# Minibinder replacements against a Sphingobium carboxymuconolactone decarboxylase family protein

The binder covered a mostly helical surface of this carboxymuconolactone decarboxylase family protein, where aromatic and aliphatic side chains lay among charged residues and short loops. Every structure and outcome here was computed, and none was measured.

Target sequence: MPMDKPRLPPLKDGELTDAQEEIIGPFRKMGADFNVARTMARHPRMLTAFRVWATYVMIDKNKLPEREREIMALRTAWRIQSDYVWSRHLSYARNAKLTDEEVVALKRPLGSHNWAPADLALVKAADALVSDFFIPDDIWAELVKYFDEEQLIDAIFVVGHFVMMGSFLNTAGVPLDPDVPYDPDLDRFK

Starting binder, 64 residues: MSEKMSREELEKLVAELEEKVENGEPVLTPKFTLSQVAAILDQLEDDDDPVAVKIKDIYQYPPI

Co-folded model of the target and the binder:
Amino acid sequence: MPMDKPRLPPLKDGELTDAQEEIIGPFRKMGADFNVARTMARHPRMLTAFRVWATYVMIDKNKLPEREREIMALRTAWRIQSDYVWSRHLSYARNAKLTDEEVVALKRPLGSHNWAPADLALVKAADALVSDFFIPDDIWAELVKYFDEEQLIDAIFVVGHFVMMGSFLNTAGVPLDPDVPYDPDLDRFK
Amino acid sequence: MSEKMSREELEKLVAELEEKVENGEPVLTPKFTLSQVAAILDQLEDDDDPVAVKIKDIYQYPPI
Repeated sequence: MPMDKPRLPPLKDGELTDAQEEIIGPFRKMGADFNVARTMARHPRMLTAFRVWATYVMIDKNKLPEREREIMALRTAWRIQSDYVWSRHLSYARNAKLTDEEVVALKRPLGSHNWAPADLALVKAADALVSDFFIPDDIWAELVKYFDEEQLIDAIFVVGHFVMMGSFLNTAGVPLDPDVPYDPDLDRFK
Repeated sequence: MSEKMSREELEKLVAELEEKVENGEPVLTPKFTLSQVAAILDQLEDDDDPVAVKIKDIYQYPPI
């Protein structure tokens, strides 16, 4: 557990207001009422607006292909030490055809793995965005060899999305869901 | 992008998903994942395709 007690505990079925039930109910019906949604539902109006953006990021024809998005999601989660994003996205990344070797490499320095050039550019971009809030010219020049304008806009926003989510998850102390693996490398309270 | 579903397979899938929604059954499962939903939407290039419209309506509350 990253914290002994979450600051904003995930809502339980027995304690929902009508507004909270209204937004959590559809997530539950989907099988997607994970702790992140049950915590964000403490602010139902925000979650209602947020899900529209999340749908674009995750499934609704985001121009950055799924494998590339999951590379950036996992790298971002590693860099900001979000155990929640990391553990939830492991299965998504593997479904998107990241290999076990690639997943391990996202937890290590860039030179420790022989990344394909397009993948390396994405990892470098994620690192730069997290550290400097800016992608420098040499990394940008590599990215434009492989990705078009809409894909590059989506890549920038994917990193920002997971910085935003990881910041919330870390700050609120949202516990891992029971169906995802614990990783001691990402336990900030270990 | 190597494995596209046929129109018949897509329509059968949508009918199955709509039945699950009507019955209150989950539409994301270990056997039918978010990645598969995204791949189907990627296959359906026309935003007005009736299958795409129905899938987007079903999955408007995805994992966040």

In the starting model, the binder's second helix lay against the target's Ile59, and the following loop met the target's Lys61. The binder's tail, Tyr61 to Ile64, stretched across a patch including the target's Phe27, Phe34 and Phe50. Each trial was made on the reference, the best design up to that point, and compared with it.

## Trial 1: P62H

P62H ranked far better and became the reference. The binder's tail proline had touched only the target's Thr55. Histidine hydrogen-bonded to that residue's side chain and backbone and also packed against the target's Ala54, Met58 and Ile59. A larger, polar ring probably made fuller use of this mixed surface.

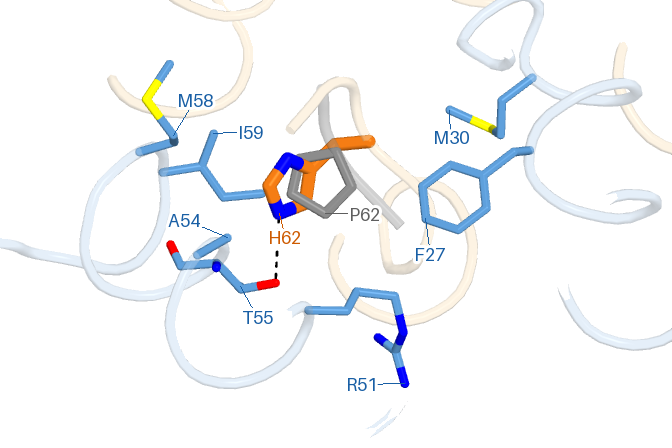
P62H near target Ala54, Thr55, Met58 and Ile59, with the old side chain gray, the new one orange and target residues blue. The close-ups each come from a single predicted structure, whose polar contacts are dashed; a bond that most other predictions lack is treated as absent in the text.

## Trial 2: D57E

With D57E the design ranked far worse. Neither acid held a steady target contact from the binder's third helix. Nearby, the binder's Gln60 traded a backbone hydrogen bond with target Arg51 for one with Thr55, and the tail lost some packing. These indirect shifts did not clearly explain so large a drop.

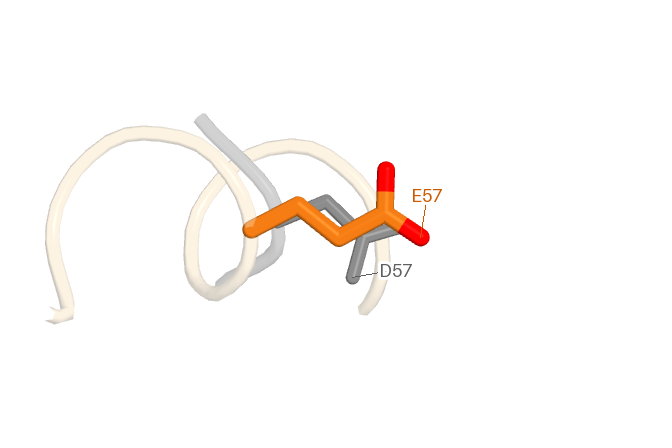
D57E, with no target residue close enough to be drawn.

## Trial 3: D42Q and Y61M

Together, D42Q and Y61M ranked far worse, and no reliable pose emerged. The binder's Asp42, in its second helix, had only grazed target Lys61, whereas its Tyr61 had packed against target Ile23, Pro26, Phe27 and Arg51. Losing that broad ring was the likelier cause, though neither replacement was tested alone.

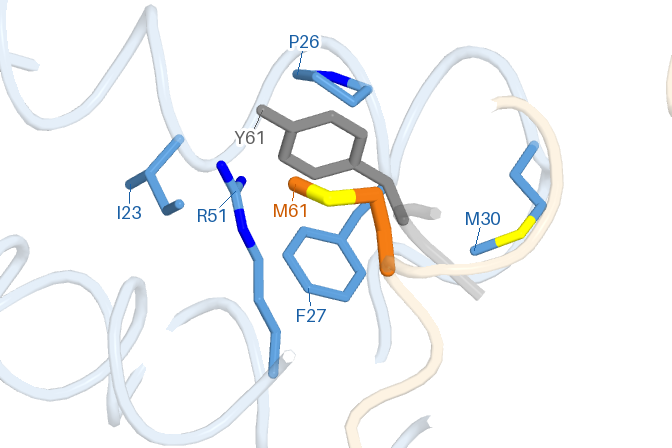
Y61M near target Ile23, Pro26, Phe27 and Arg51.

## Trial 4: S35K

S35K ranked far worse. In the binder's second helix, serine's hydrogen bond to target Glu66 became a lysine salt bridge, while the neighboring Leu34 lost contact with target Met58. The charges matched, but the longer side chain may have disturbed how the helix sat.

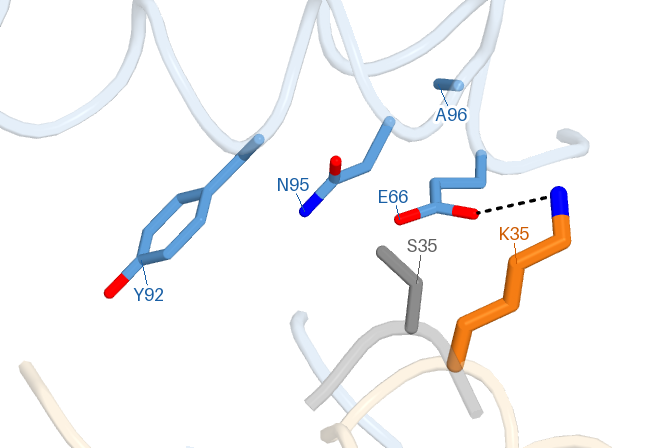
S35K near target Glu66, Tyr92, Asn95 and Ala96.

## Trial 5: Q60L and Y61W

The pair Q60L and Y61W ranked far worse and could not be placed confidently on the target. The binder's Gln60 had made a backbone hydrogen bond to target Arg51, beside the packed ring of binder Tyr61. Tryptophan may have been too bulky, but leucine could also have been responsible.

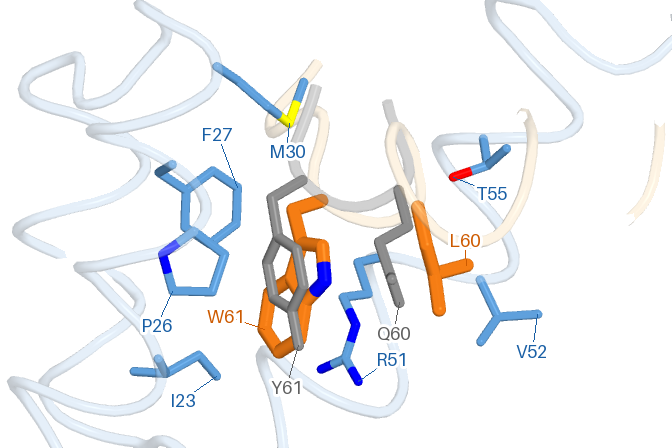
Q60L and Y61W near target Pro26, Phe27, Arg51 and Thr55.

## Trial 6: A38V and L44Q

A38V with L44Q also ranked far worse, leaving the pose uncertain. The binder's Ala38 had rested on target Ile59, and its loop residue Leu44 had made a backbone hydrogen bond to target Lys61. Branched valine may have crowded the helix contact, or glutamine may have unsettled the loop.

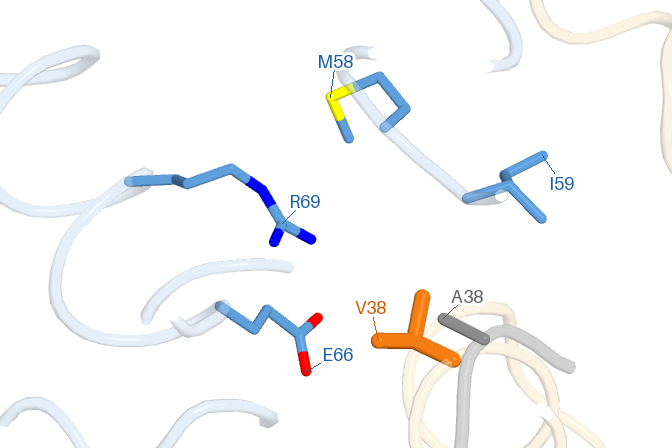
A38V near target Met58, Ile59, Glu66 and Arg69.

## Trial 7: D42E

D42E ranked about the same, so the reference stayed. Like aspartate, glutamate only brushed the target's Lys61. Lengthening the acid added no contact.

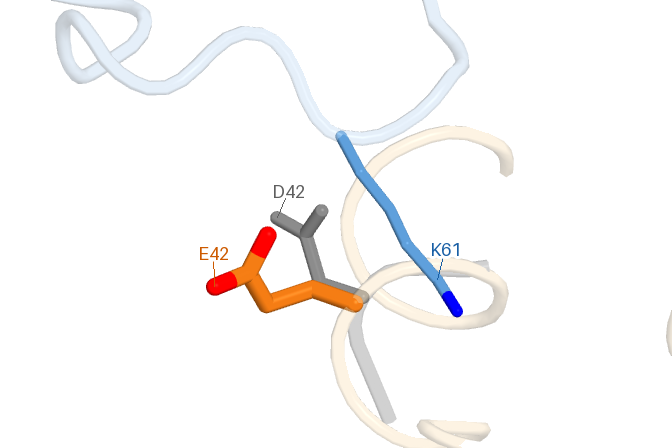
D42E near target Lys61.

## Trial 8: E45L and I64V

Combining E45L and I64V gave a design that ranked far worse, with no dependable pose. The binder's Glu45 had made a backbone hydrogen bond to target Lys61, and its terminal Ile64 had packed against target Ala37 and Phe50. Valine may have filled that nonpolar site less well, though the loop replacement clouded the cause.

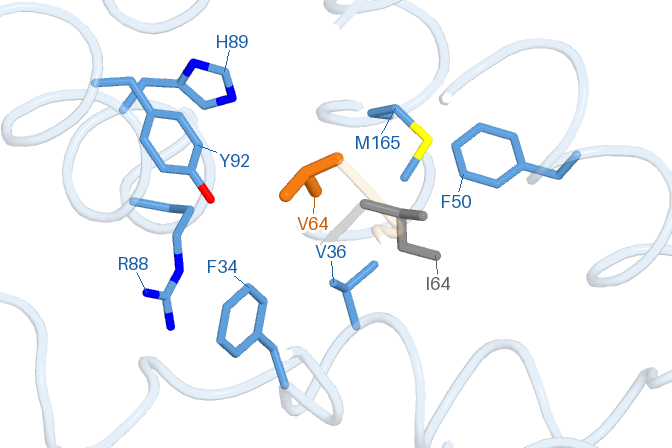
I64V near target Phe34, Val36, Phe50 and Tyr92.

## Trial 9: A38I and I58A

A38I and I58A ranked worse. The binder's new Ile38 met target Met58 and Glu66 instead of Ile59, while binder position 58 barely reached target Met30 with either side chain. As with valine, branching at binder position 38 may have fitted poorly, but both tests included a second replacement.

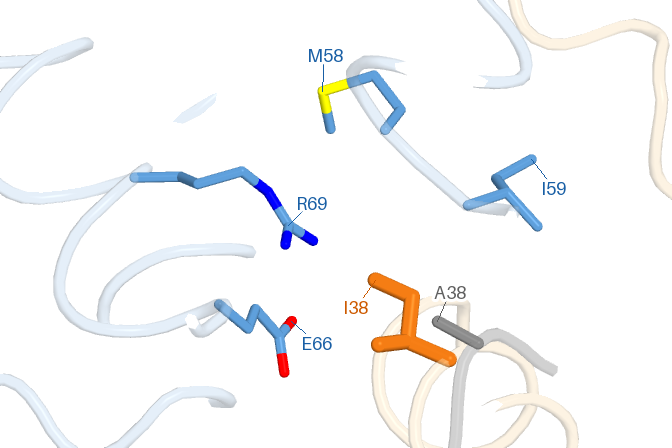
A38I near target Met58, Ile59, Glu66 and Arg69.

## Trial 10: D42R and P63I

D42R with P63I ranked far better, and both were carried forward. Where aspartate had hardly touched the target, binder Arg42 formed a salt bridge with target Glu66 and a hydrogen bond to the backbone of target Asn62. The binder's Pro63 had lain on target Ala32 and Phe34. Isoleucine instead entered a largely nonpolar pocket formed by the target's Phe27, Ala37, Phe50, Arg51 and Ala54.

The pose shifted, with binder His62 now against target Met30, Ala32 and Phe34, and binder Ile64 against target Val36, Tyr84 and Met165. Charge pairing and pocket filling could both have helped, and their shares could not be separated.

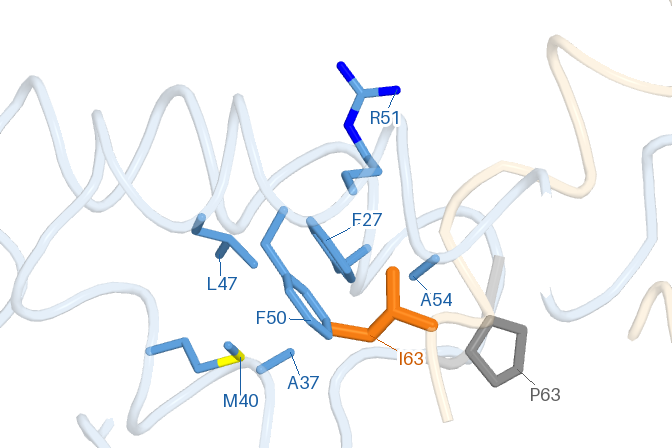
P63I near target Phe27, Ala37, Phe50, Arg51 and Ala54.

## Trial 11: L44W

L44W ranked worse. Tryptophan kept leucine's backbone hydrogen bond to target Lys61, but the binder's adjacent Glu45 lost its own. The large ring added no packing and may have distorted the loop.

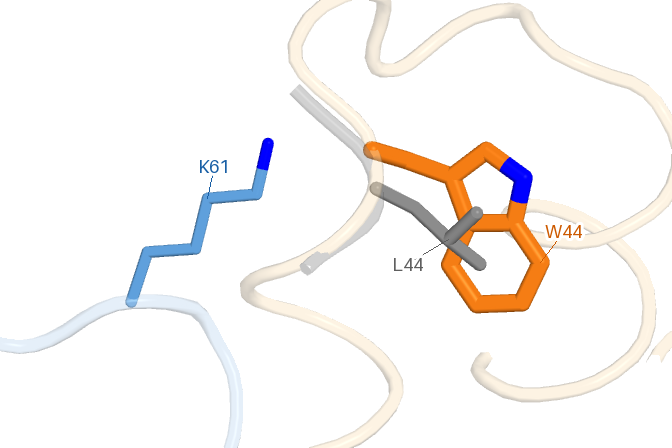
L44W near target Lys61.

## Trial 12: E45R and Q60L

The design carrying E45R and Q60L ranked far worse. Binder Arg45 retained the backbone bond to target Lys61, though it placed a positive charge near that lysine. Binder Leu60 exchanged glutamine's hydrogen bonds to target Arg51 and Thr55 for packing on target Thr55, Ile59 and Asp60. The binder's Arg42 also lost its salt bridge. These polar losses may have outweighed the added packing.

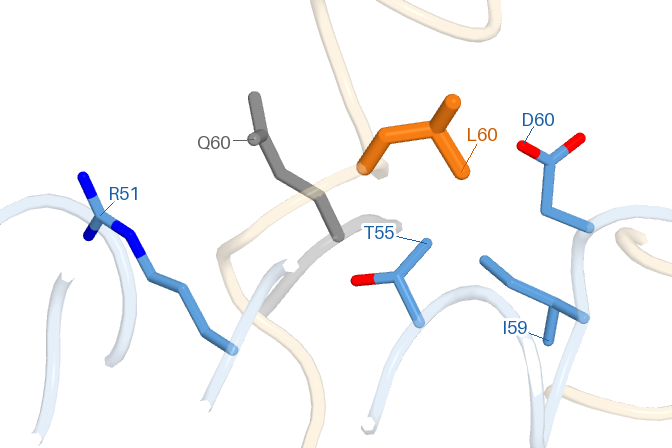
Q60L near target Arg51, Thr55, Ile59 and Asp60.

## Trial 13: T33V and I64S

T33V and I64S together ranked far worse. Valine loosened the contact that binder Thr33 had made from its loop to target Asn95. Binder Ser64 hydrogen-bonded to target His89 and touched Arg88 and Tyr92, but gave up isoleucine's packing on target Val36, Tyr84 and Met165. That lost nonpolar contact was a plausible cause, though it was not isolated.

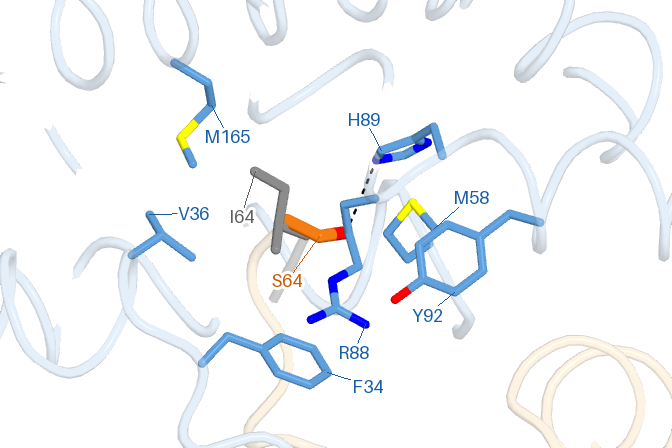
I64S near target Val36, Arg88, His89, Tyr92 and Met165.

## Trial 14: P30E and H62Y

P30E with H62Y ranked better and gave a new reference. Binder position 30, in a loop, had no steady target contact before or after. Binder Tyr62 kept histidine's packing on target Met30, Ala32 and Phe34, added Gly31, and hydrogen-bonded to the Met30 backbone. The binder's Ile58 also settled onto target Met30. The longer ring seemed to suit this stretch, although an indirect effect of glutamate remained possible.

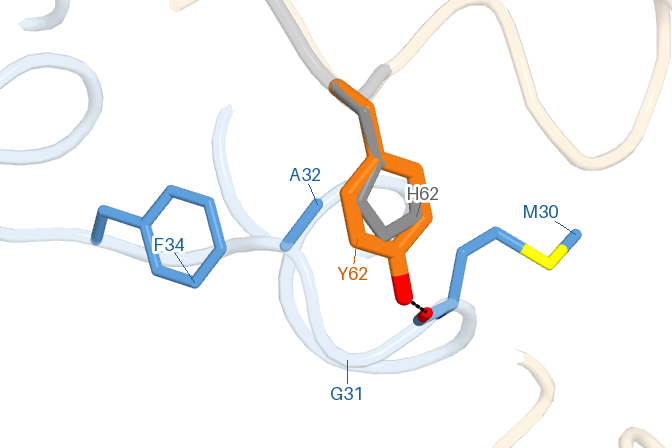
H62Y near target Met30, Gly31, Ala32 and Phe34.

## Trial 15: E45T and I63Y

Pairing E45T with I63Y ranked far worse. Binder Thr45 preserved the backbone bond to target Lys61. Binder Tyr63 still touched target Phe27, Phe50 and Ala54 but lost Ala37 and Arg51, and binder Ile64 lost its backbone bond to target Tyr92. The ring may have fitted the pocket poorly, though threonine could have contributed.

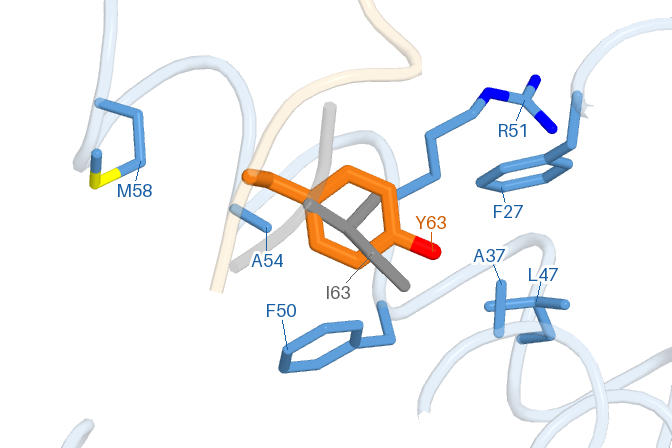
I63Y near target Phe27, Ala37, Phe50, Arg51 and Ala54.

## Trial 16: I63W

On its own, I63W ranked far worse. Tryptophan reached the target's Val36, Met40 and Leu47 but lost Ala37. In the binder's second helix, Val37 left target Ile59, and Arg42 came close to the like-charged target Arg69. Despite its wider reach, the ring was probably too large to preserve the rest of the fit.

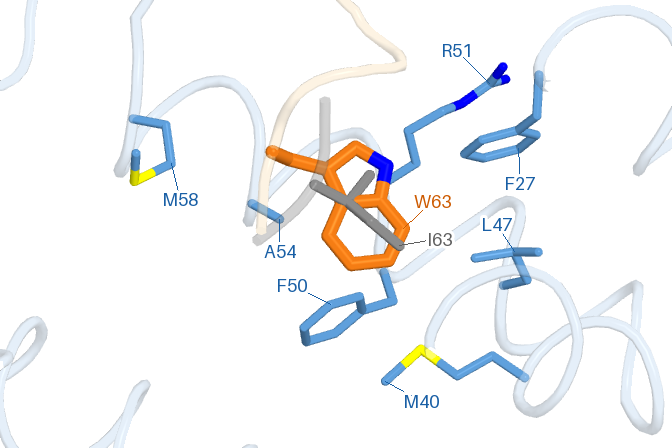
I63W near target Phe27, Met40, Leu47 and Phe50.

## The resulting design

The best design came from trial 14 and differed from the start by P30E, D42R, P62Y and P63I. It ranked far better than the starting binder, and its interface was predicted with confidence.

Final binder: MSEKMSREELEKLVAELEEKVENGEPVLTEKFTLSQVAAILRQLEDDDDPVAVKIKDIYQYYII

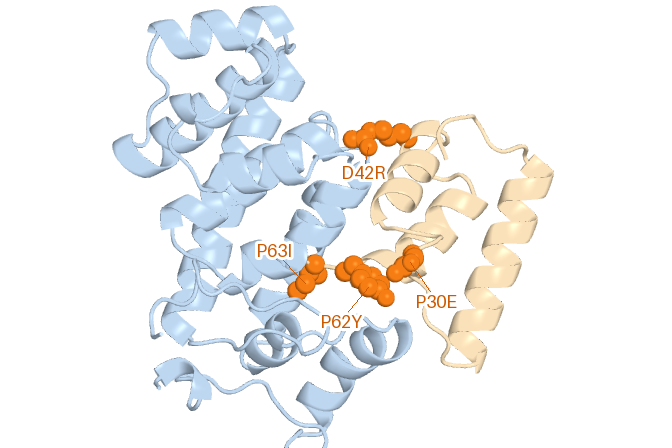
The final complex, with the target pale blue, the binder pale orange and the side chains that differ from the start as orange spheres.

## What the target wants

The predictions favored a binder tail with two aromatic residues followed by two branched aliphatic ones. Tyr61 lay over target Pro26 and Phe27, and Tyr62 along target Met30 to Phe34. Ile63 filled the pocket between target Phe27 and Phe50, and Ile64 reached target Val36 and Met165. Just before the tail, polar Gln60 bonded to target Arg51 and Thr55.

Along the binder's second helix, the favored models placed nonpolar Val37, a small Ala38 and Leu41 against target Ile59, with positive Arg42 at target Glu66. The backbone of binder Leu44 and Glu45 held target Lys61.

The predictions argued against tryptophan at binder positions 44 and 63, lysine at 35 and glutamate at 57. Less certainly, since the evidence came from paired replacements, they disfavored branching at binder position 38, leucine at 60, replacing Tyr61, tyrosine at 63 and shrinking Ile64.